# Reading the interface of a minibinder with an acyl-CoA thioesterase

The target surface in question consists of an exposed strand edge, a neighbouring helix and the loop leading into that helix. It belongs to an acyl-CoA thioesterase from Thalassotalea, and a 70-residue minibinder covers it. All structures and outcomes here are computed rather than measured, so experiments could tell a different story.

Target sequence: MTVAEQDWAFFGRRLVQTGNLNHNDTLFGGTMLAWIDEEIYIYAKCQLGNKDDMTMVTARFGEINFRAAAFKGNIIEFGMKTKNLGRTSITVDVLVRNKSTHSVICEVHDVTFVCVDPETMKPIPHGCLPEN

Starting binder: GASFTLRFDGAMPNELEQLAIIKANLEEVPPENRPQAKEILKFIIGVLSDASKERLSARVDEIEAELRAQ

Predicted starting complex, target first:
């Protein structure tokens, strides 16, 4: 779990391949979001201790900024940053960029996951709040 | 293409609020970006909602078509 920059953790990467492209030869926005959803869930779960019996639901997306297209052969990387820890929640920002040029492709702000009881779907404490 | 932004108010607990957010976002997005924006809206609503993804997806398509006709 190496952090590439002081503020952003870059753990996930994807190669943009022919099957990922729309008819304009750019990465499908839906494919990119599916990758973001997976990568951010992994990041959030690991920040909260990665317990196999932990269930999280996505409670909120704040804002999504689309800055640039991605093309076949690009390697894109997913930067993650914990913005806030609540008693039952974690809020994360996402930066998607071209790995070689650092050009920003997409920014996602204020993605909030809530830990829930899998039977009741009620929020439960994740137990990871710092004492102070 | 041109960059664009999608914004979601805090919670979207019911279909009426979800449809309002869909319409507001599509109205703000340049017409040339609306096909991509609607795919993204369908995805986000499906992640956040207990409502039928297919029914909301159909409403996204209808709202986009109405905006295009203006």
């Amino acid at each position: 779990m190496t952090v590439a920059e002081q503020d952003w953790a870059f753990f996930g990467r994807r190669l943009v391949q022919t099957g990922n492209l729309n008819h304009n030869d750019t990465l499908f926005g839906g494919t990119m979001l599916a990758w973001i959803d997976e990568e951010i869930y992994i990041y959030a779960k690991c920040q909260l201790g990665n317990k196999d019996d932990m269930t999280m639901v996505t409670a909120r997306f704040g804002e999504i900024n689309f800055r640039a297209a991605a093309f076949k052969g690009n390697i894109i990387e997913f930067g993650m940053k914990t913005k806030n820890l609540g008693r039952t929640s974690i809020t994360v920002d996402v930066l998607v960029r071209n790995k070689s040029t650092h050009s920003v492709i997409c920014e996602v702000h204020d993605v909030t996951f809530v830990c829930v009881d899998p039977e009741t779907m009620k929020p439960i404490p994740h137990g990871c709040l710092p004492e102070n | 293409g041109a960059s664009f932004t999608l914004r979601f108010d805090g919670a979207m607990p019911n279909e009426l609020e979800q449809l309002a957010i869909i319409k507001a976002n599509l109205e703000e997005v340049p017409p040339e970006n609306r096909p991509q924006a609607k795919e993204i809206l369908k995805f986000i609503i499906g992640v956040l909602s207990d409502a039928s993804k297919e029914r909301l997806s159909a409403r996204v398509d209808e709202i986009e078509a109405e905006l295009r006709a203006q």

The binder's first strand pairs with target residues G62 to F66, while its second helix lies against target L33, A34, D37 and the stretch from T58 to F61. Each mutant is compared with the template, meaning the best design so far. Substitutions always refer to the binder.

## The second helix and the paired strand

What does I40M, in the second helix, do?

Result: Computed binding goes up. I40 touches target L33 and F66, and methionine keeps both while also reaching G29. Its longer, flexible chain plausibly fills the space that glycine leaves open. I40M joins the template.

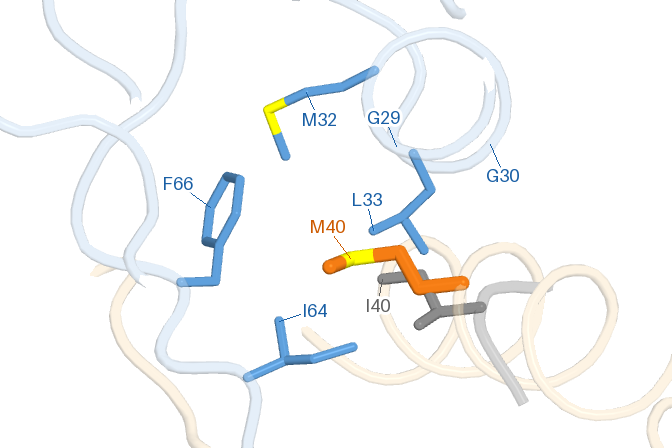
I40M near target G29, L33 and F66, with the old side chain gray, the new one orange and target residues blue. These views use one predicted model apiece and draw its polar contacts as dashes; the text goes by what most predictions agree on, which may be fewer bonds.

How does F4Y+L48V, in the strand and second helix, fare?

Result: It ranks worse and is dropped. Y4 retains the backbone hydrogen bond and packing with target F66. L48 spans target T58 to F61, but the shorter valine reaches only R60. Binder F8 also loses its packing against target F61 and I64, although binder D9 gains a salt bridge to R60. Lost packing seems the likelier cause, but neither substitution is isolated.

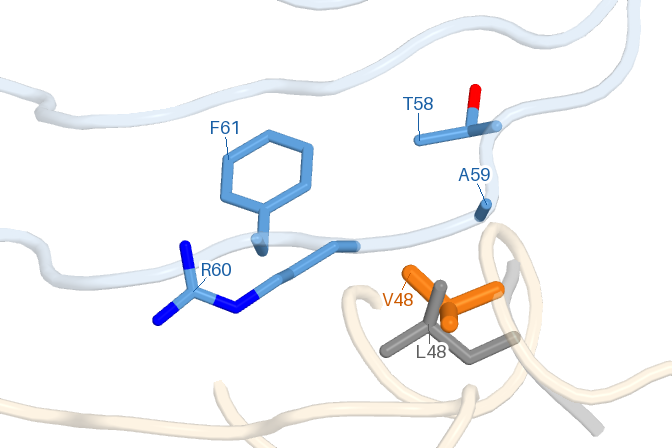
L48V beside target T58, A59, R60 and F61.

What follows from F4S+F8R, at opposite ends of the strand pairing?

Result: Computed binding goes down sharply, and the template stands. F4 rests on target F66, and F8 on F61 and I64. With a small polar residue and a charged one in their places, the binder cannot be placed reliably, suggesting that at least one ring matters.

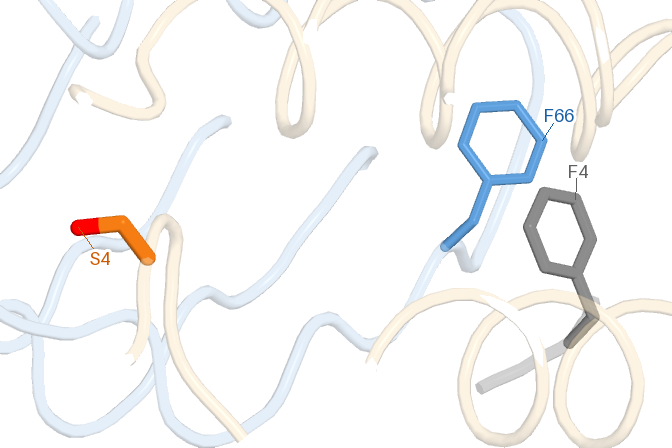
F4S near target F66, with the mutant laid onto the template's pose.

Where does Q18W+Q36M, with a substitution in each of the first two helices, rank?

Result: Far better, and both are carried forward. Position 18 has no lasting target contact before or after. Q36 hydrogen-bonds to the backbone of target L27 and G29, whereas M36 lies against G29 and binder E39 gains a hydrogen bond to that glycine's backbone. This rearrangement could explain the gain, though an indirect contribution from W18 remains possible.

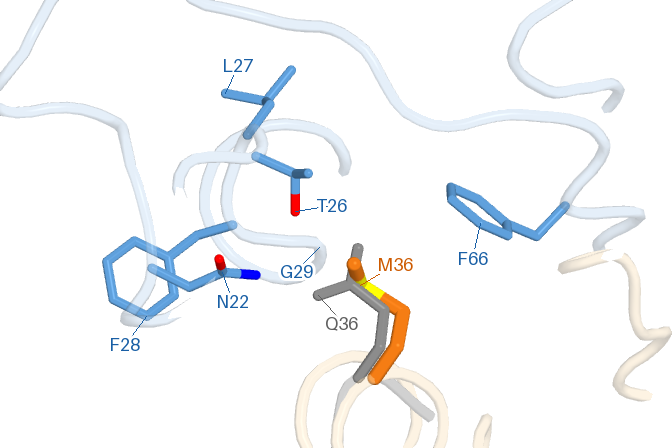
Q36M among target L27, F28, G29 and F66.

What is the effect of F4I+E39D, in the strand and second helix?

Result: The mutant ranks far worse and is set aside. I4 keeps the backbone bond to target F66 but no longer packs against it. E39 leans on target F28 and bonds to G29, while the shorter aspartate only grazes F28. Packing of binder R7 with target E63, and of M36 with G29, also disappears. Conserving hydrophobicity and charge is apparently insufficient when shape and reach change.

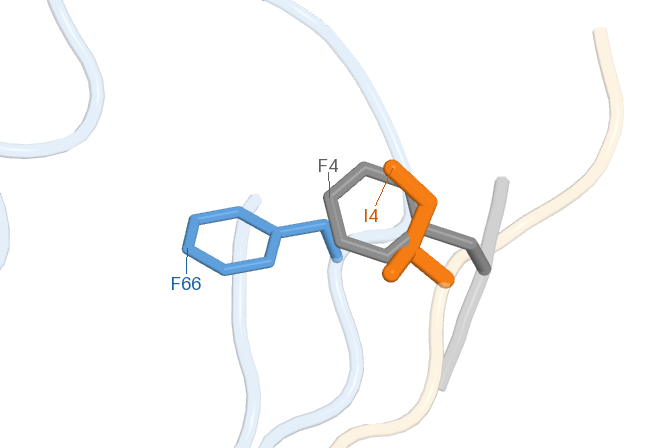
F4I beside target F66.

How does the design respond to L6W+F8L, in the strand and the loop after it?

Result: Predicted binding falls steeply, so neither is kept. In the template, L6 and F8 make backbone bonds to target I64 and G62, and the F8 ring covers F61 and I64. The mutant has no dependable bound arrangement. Crowding by tryptophan, loss of the ring, or both could be responsible.

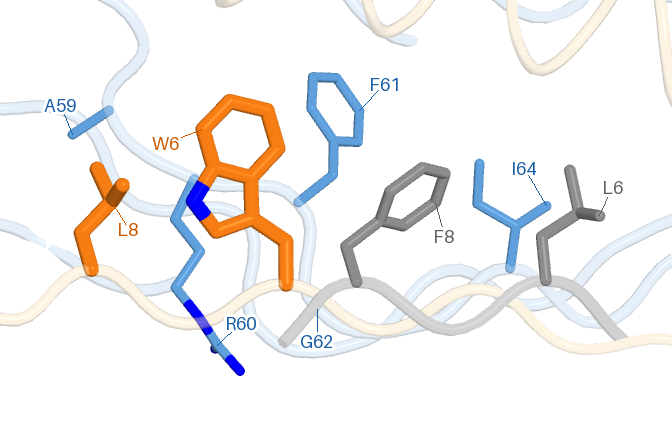
L6W+F8L near target F61, G62 and I64, superimposed on the template's pose.

What about T5A+M36F, in the strand and second helix?

Result: It ranks far worse, leaving the template unchanged. A5 still touches target E63 but lacks the hydroxyl to hydrogen-bond with N65. F36 contacts target F66 as well as G29, yet binder E39 loses its bond to G29. The added packing apparently fails to repay the lost polar contacts.

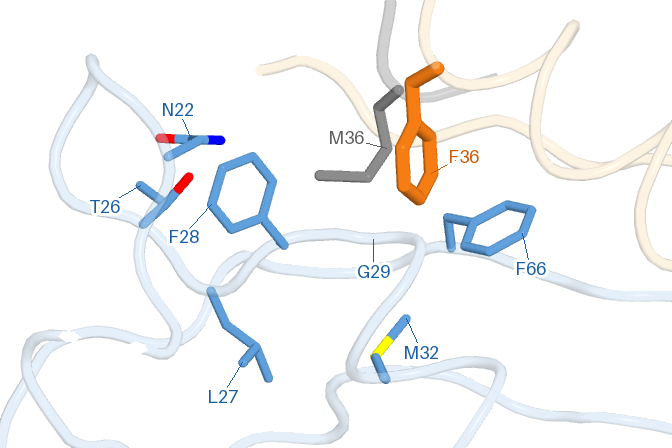
M36F near target F28, G29, M32 and F66.

What does the strand substitution L6K do alone?

Result: Computed binding drops a long way, and L6 stays. The mutant's position on the target is uncertain. Leucine's only steady target contact is a backbone bond to I64, which lysine could also make, so the contacts do not explain the loss. Perhaps a charge here disturbs nonpolar packing that holds the strand in place.

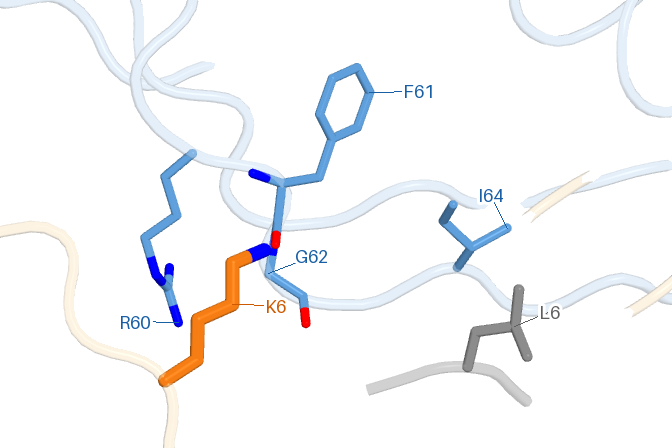
L6K near target F61, G62 and I64, overlaid on the template's pose.

## The strand's flanks and the binder's helices

How does S3E+D9G, on either side of the paired segment, compare?

Result: It ranks better, and both substitutions enter the template. E3 touches target R67 just as serine does, and their opposite charges may help, although no salt bridge appears. D9 has no stable target partner, whereas the G9 backbone hydrogen-bonds to target R60. Either substitution could supply the gain.

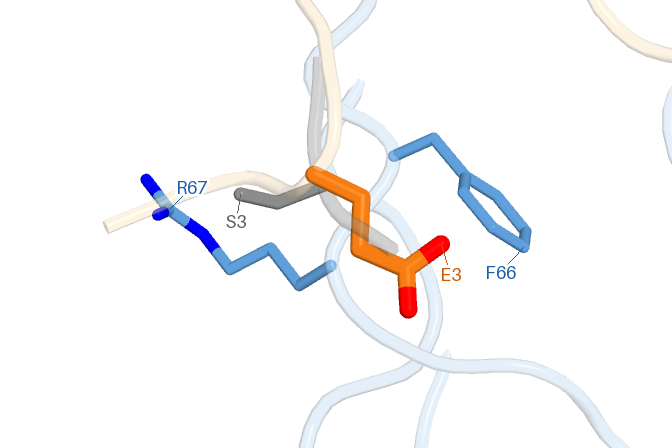
S3E beside target F66 and R67.

Does A11S+M12D, further along the loop, alter the ranking?

Result: The ranking holds about level, and the template stays. A11 sits against target R60, while serine only brushes A59 and R60. Position 12 skims target A59 either way. These marginal contacts seem to tolerate polar side chains.

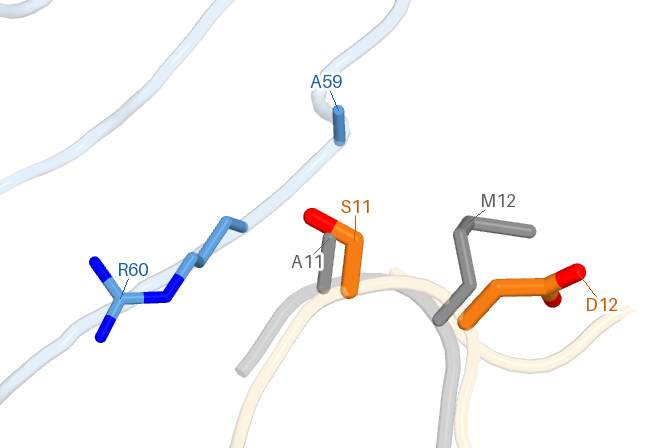
A11S+M12D near target A59 and R60.

What happens with L19V, in the first helix?

Result: Computed binding is essentially unchanged, and L19 remains. Neither side chain engages the target consistently, so shortening it removes no interface contact.

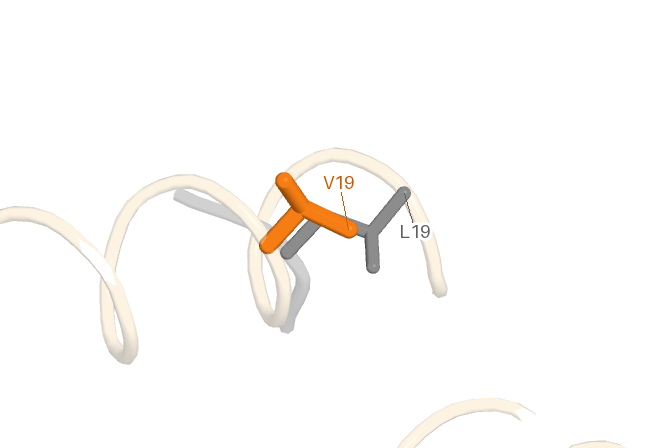
L19V, with no target residue close enough to draw.

How does M12V+I44V, in the loop and second helix, perform?

Result: It ranks about the same and is not adopted. V12 settles against target A59. I44 touches target L33, F61 and I64, but valine keeps only F61, which binder L48 now loses. The gain may offset the losses, or both may be minor.

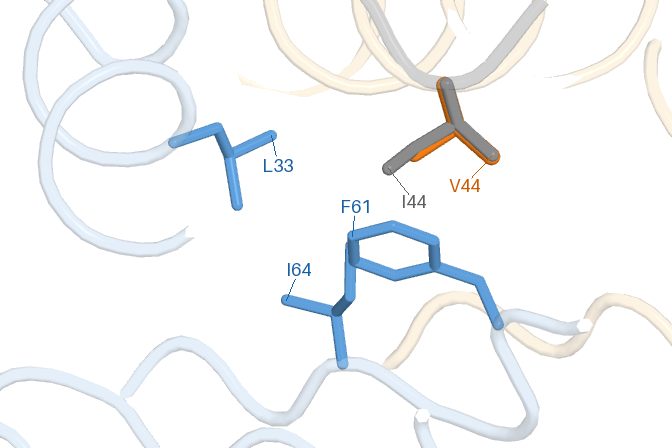
I44V near target L33, F61 and I64.

And the loop substitution N14S?

Result: Predicted binding hardly moves, so the template keeps N14. Both residues are small and polar, and neither holds a contact with the target.

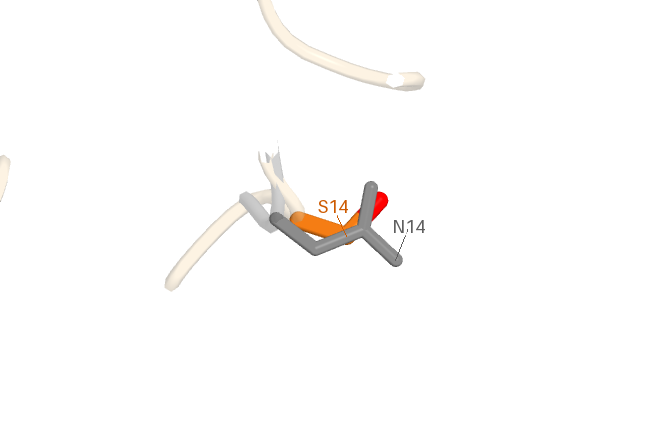
N14S, with no target residue within drawing range.

What comes of G9S+G10Y, in the same loop?

Result: The mutant roughly ties with the template, which is retained. Both the G9 hydrogen bond and the faint G10 contact with target R60 vanish, and neither replacement finds a regular partner. The bond to R60 therefore looks dispensable.

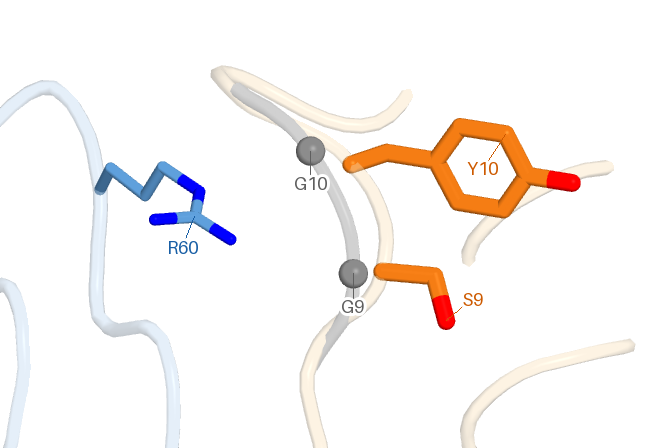
G9S+G10Y beside target R60.

## The target's helix and strand edge

Where does E39Y+I44L, within the second helix, land?

Result: Far below the template, and it is discarded. Y39 still lies against target F28 but loses glutamate's hydrogen bonds to the G29 and G30 backbone. L44 keeps target F61 and I64 but leaves L33. A carboxylate suits the free backbone NH groups at the start of a helix, and the earlier I44V mutant tolerates losing L33, so E39Y is the stronger suspect, though unproven.

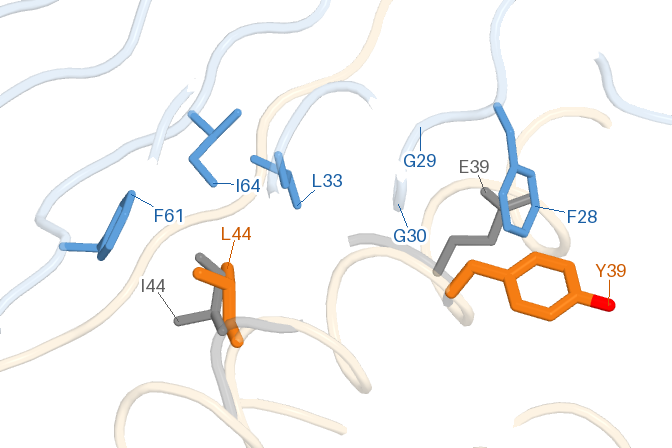
E39Y+I44L among target F28, G29, G30, L33, F61 and I64.

What does F8V+M40I, in the loop and second helix, bring?

Result: Computed binding goes down markedly, and neither is retained. V8 keeps its backbone bond to target G62 but misses F61 and I64. I40 trades target G29 for I64. Binder E39 loses its packing with F28 and its bond to G29, and T5 loses its packing with E63. New backbone bonds from binder G9 to target F61 and G62 do not rescue the mutant. Isoleucine already ranks below methionine at position 40, and losing the ring probably adds to the cost.

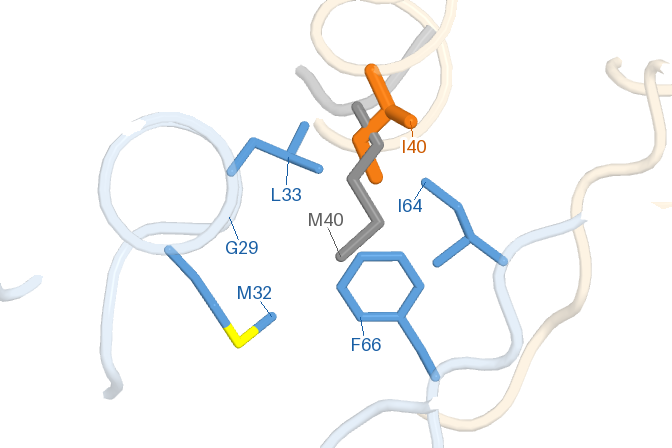
M40I near target G29, L33, I64 and F66.

How does L6Y+R7V, in the middle of the strand, rank?

Result: Far worse, and the template stands. In the template, L6 pairs with target I64 and R7 forms a salt bridge with E63, but the mutant yields no trustworthy complex. Valine cannot make that bridge, and tyrosine may fit poorly, since every mutant replacing L6 ends this way.

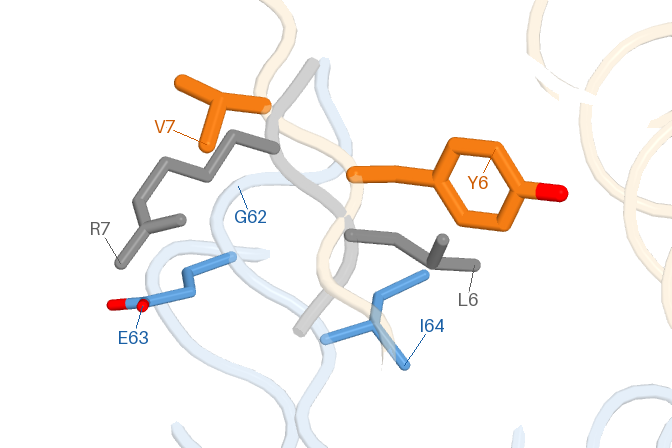
L6Y+R7V near target G62, E63 and I64, placed on the template's pose.

## The whole interface

The best design carries S3E+D9G+Q18W+Q36M+I40M. It ranks far better than the start, and its interface is predicted with confidence.

Final binder: GAEFTLRFGGAMPNELEWLAIIKANLEEVPPENRPMAKEMLKFIIGVLSDASKERLSARVDEIEAELRAQ

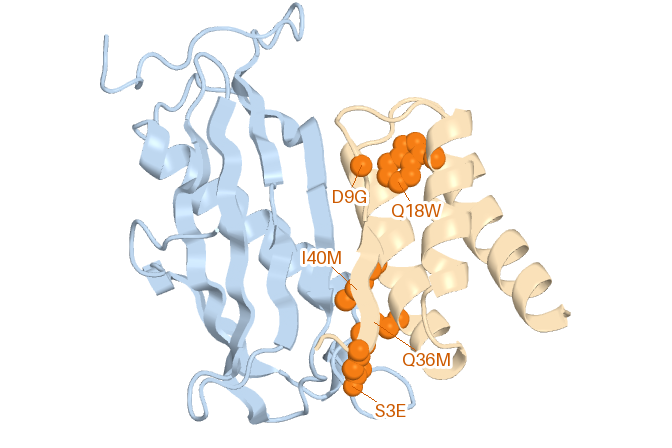
The final complex, with the target pale blue, the binder pale orange and side chains that differ from the start as orange spheres.

Along the target's strand edge, the predictions favor backbone pairing with G62, I64 and F66, supported by phenylalanines at binder positions 4 and 8 and leucine at 6. Binder T5 and R7 supply polar partners for target N65 and E63.

On the second helix, they favor flexible methionines at 36 and 40, over target G29 and F66, and a glutamate at 39 long enough to reach the G29 and G30 backbone. Binder F43, I44, V47 and L48 complete the nonpolar face, although 43 and 47 are untested. Positions 9 to 12, 14 and 19 appear more forgiving.

The predictions disfavor lysine at binder position 6. With less certainty, because the evidence comes from paired substitutions, they also argue against bulky rings at 6 or 36, removing the rings at 4 or 8, shortening L48, and giving up the polar contacts of T5, R7 or E39.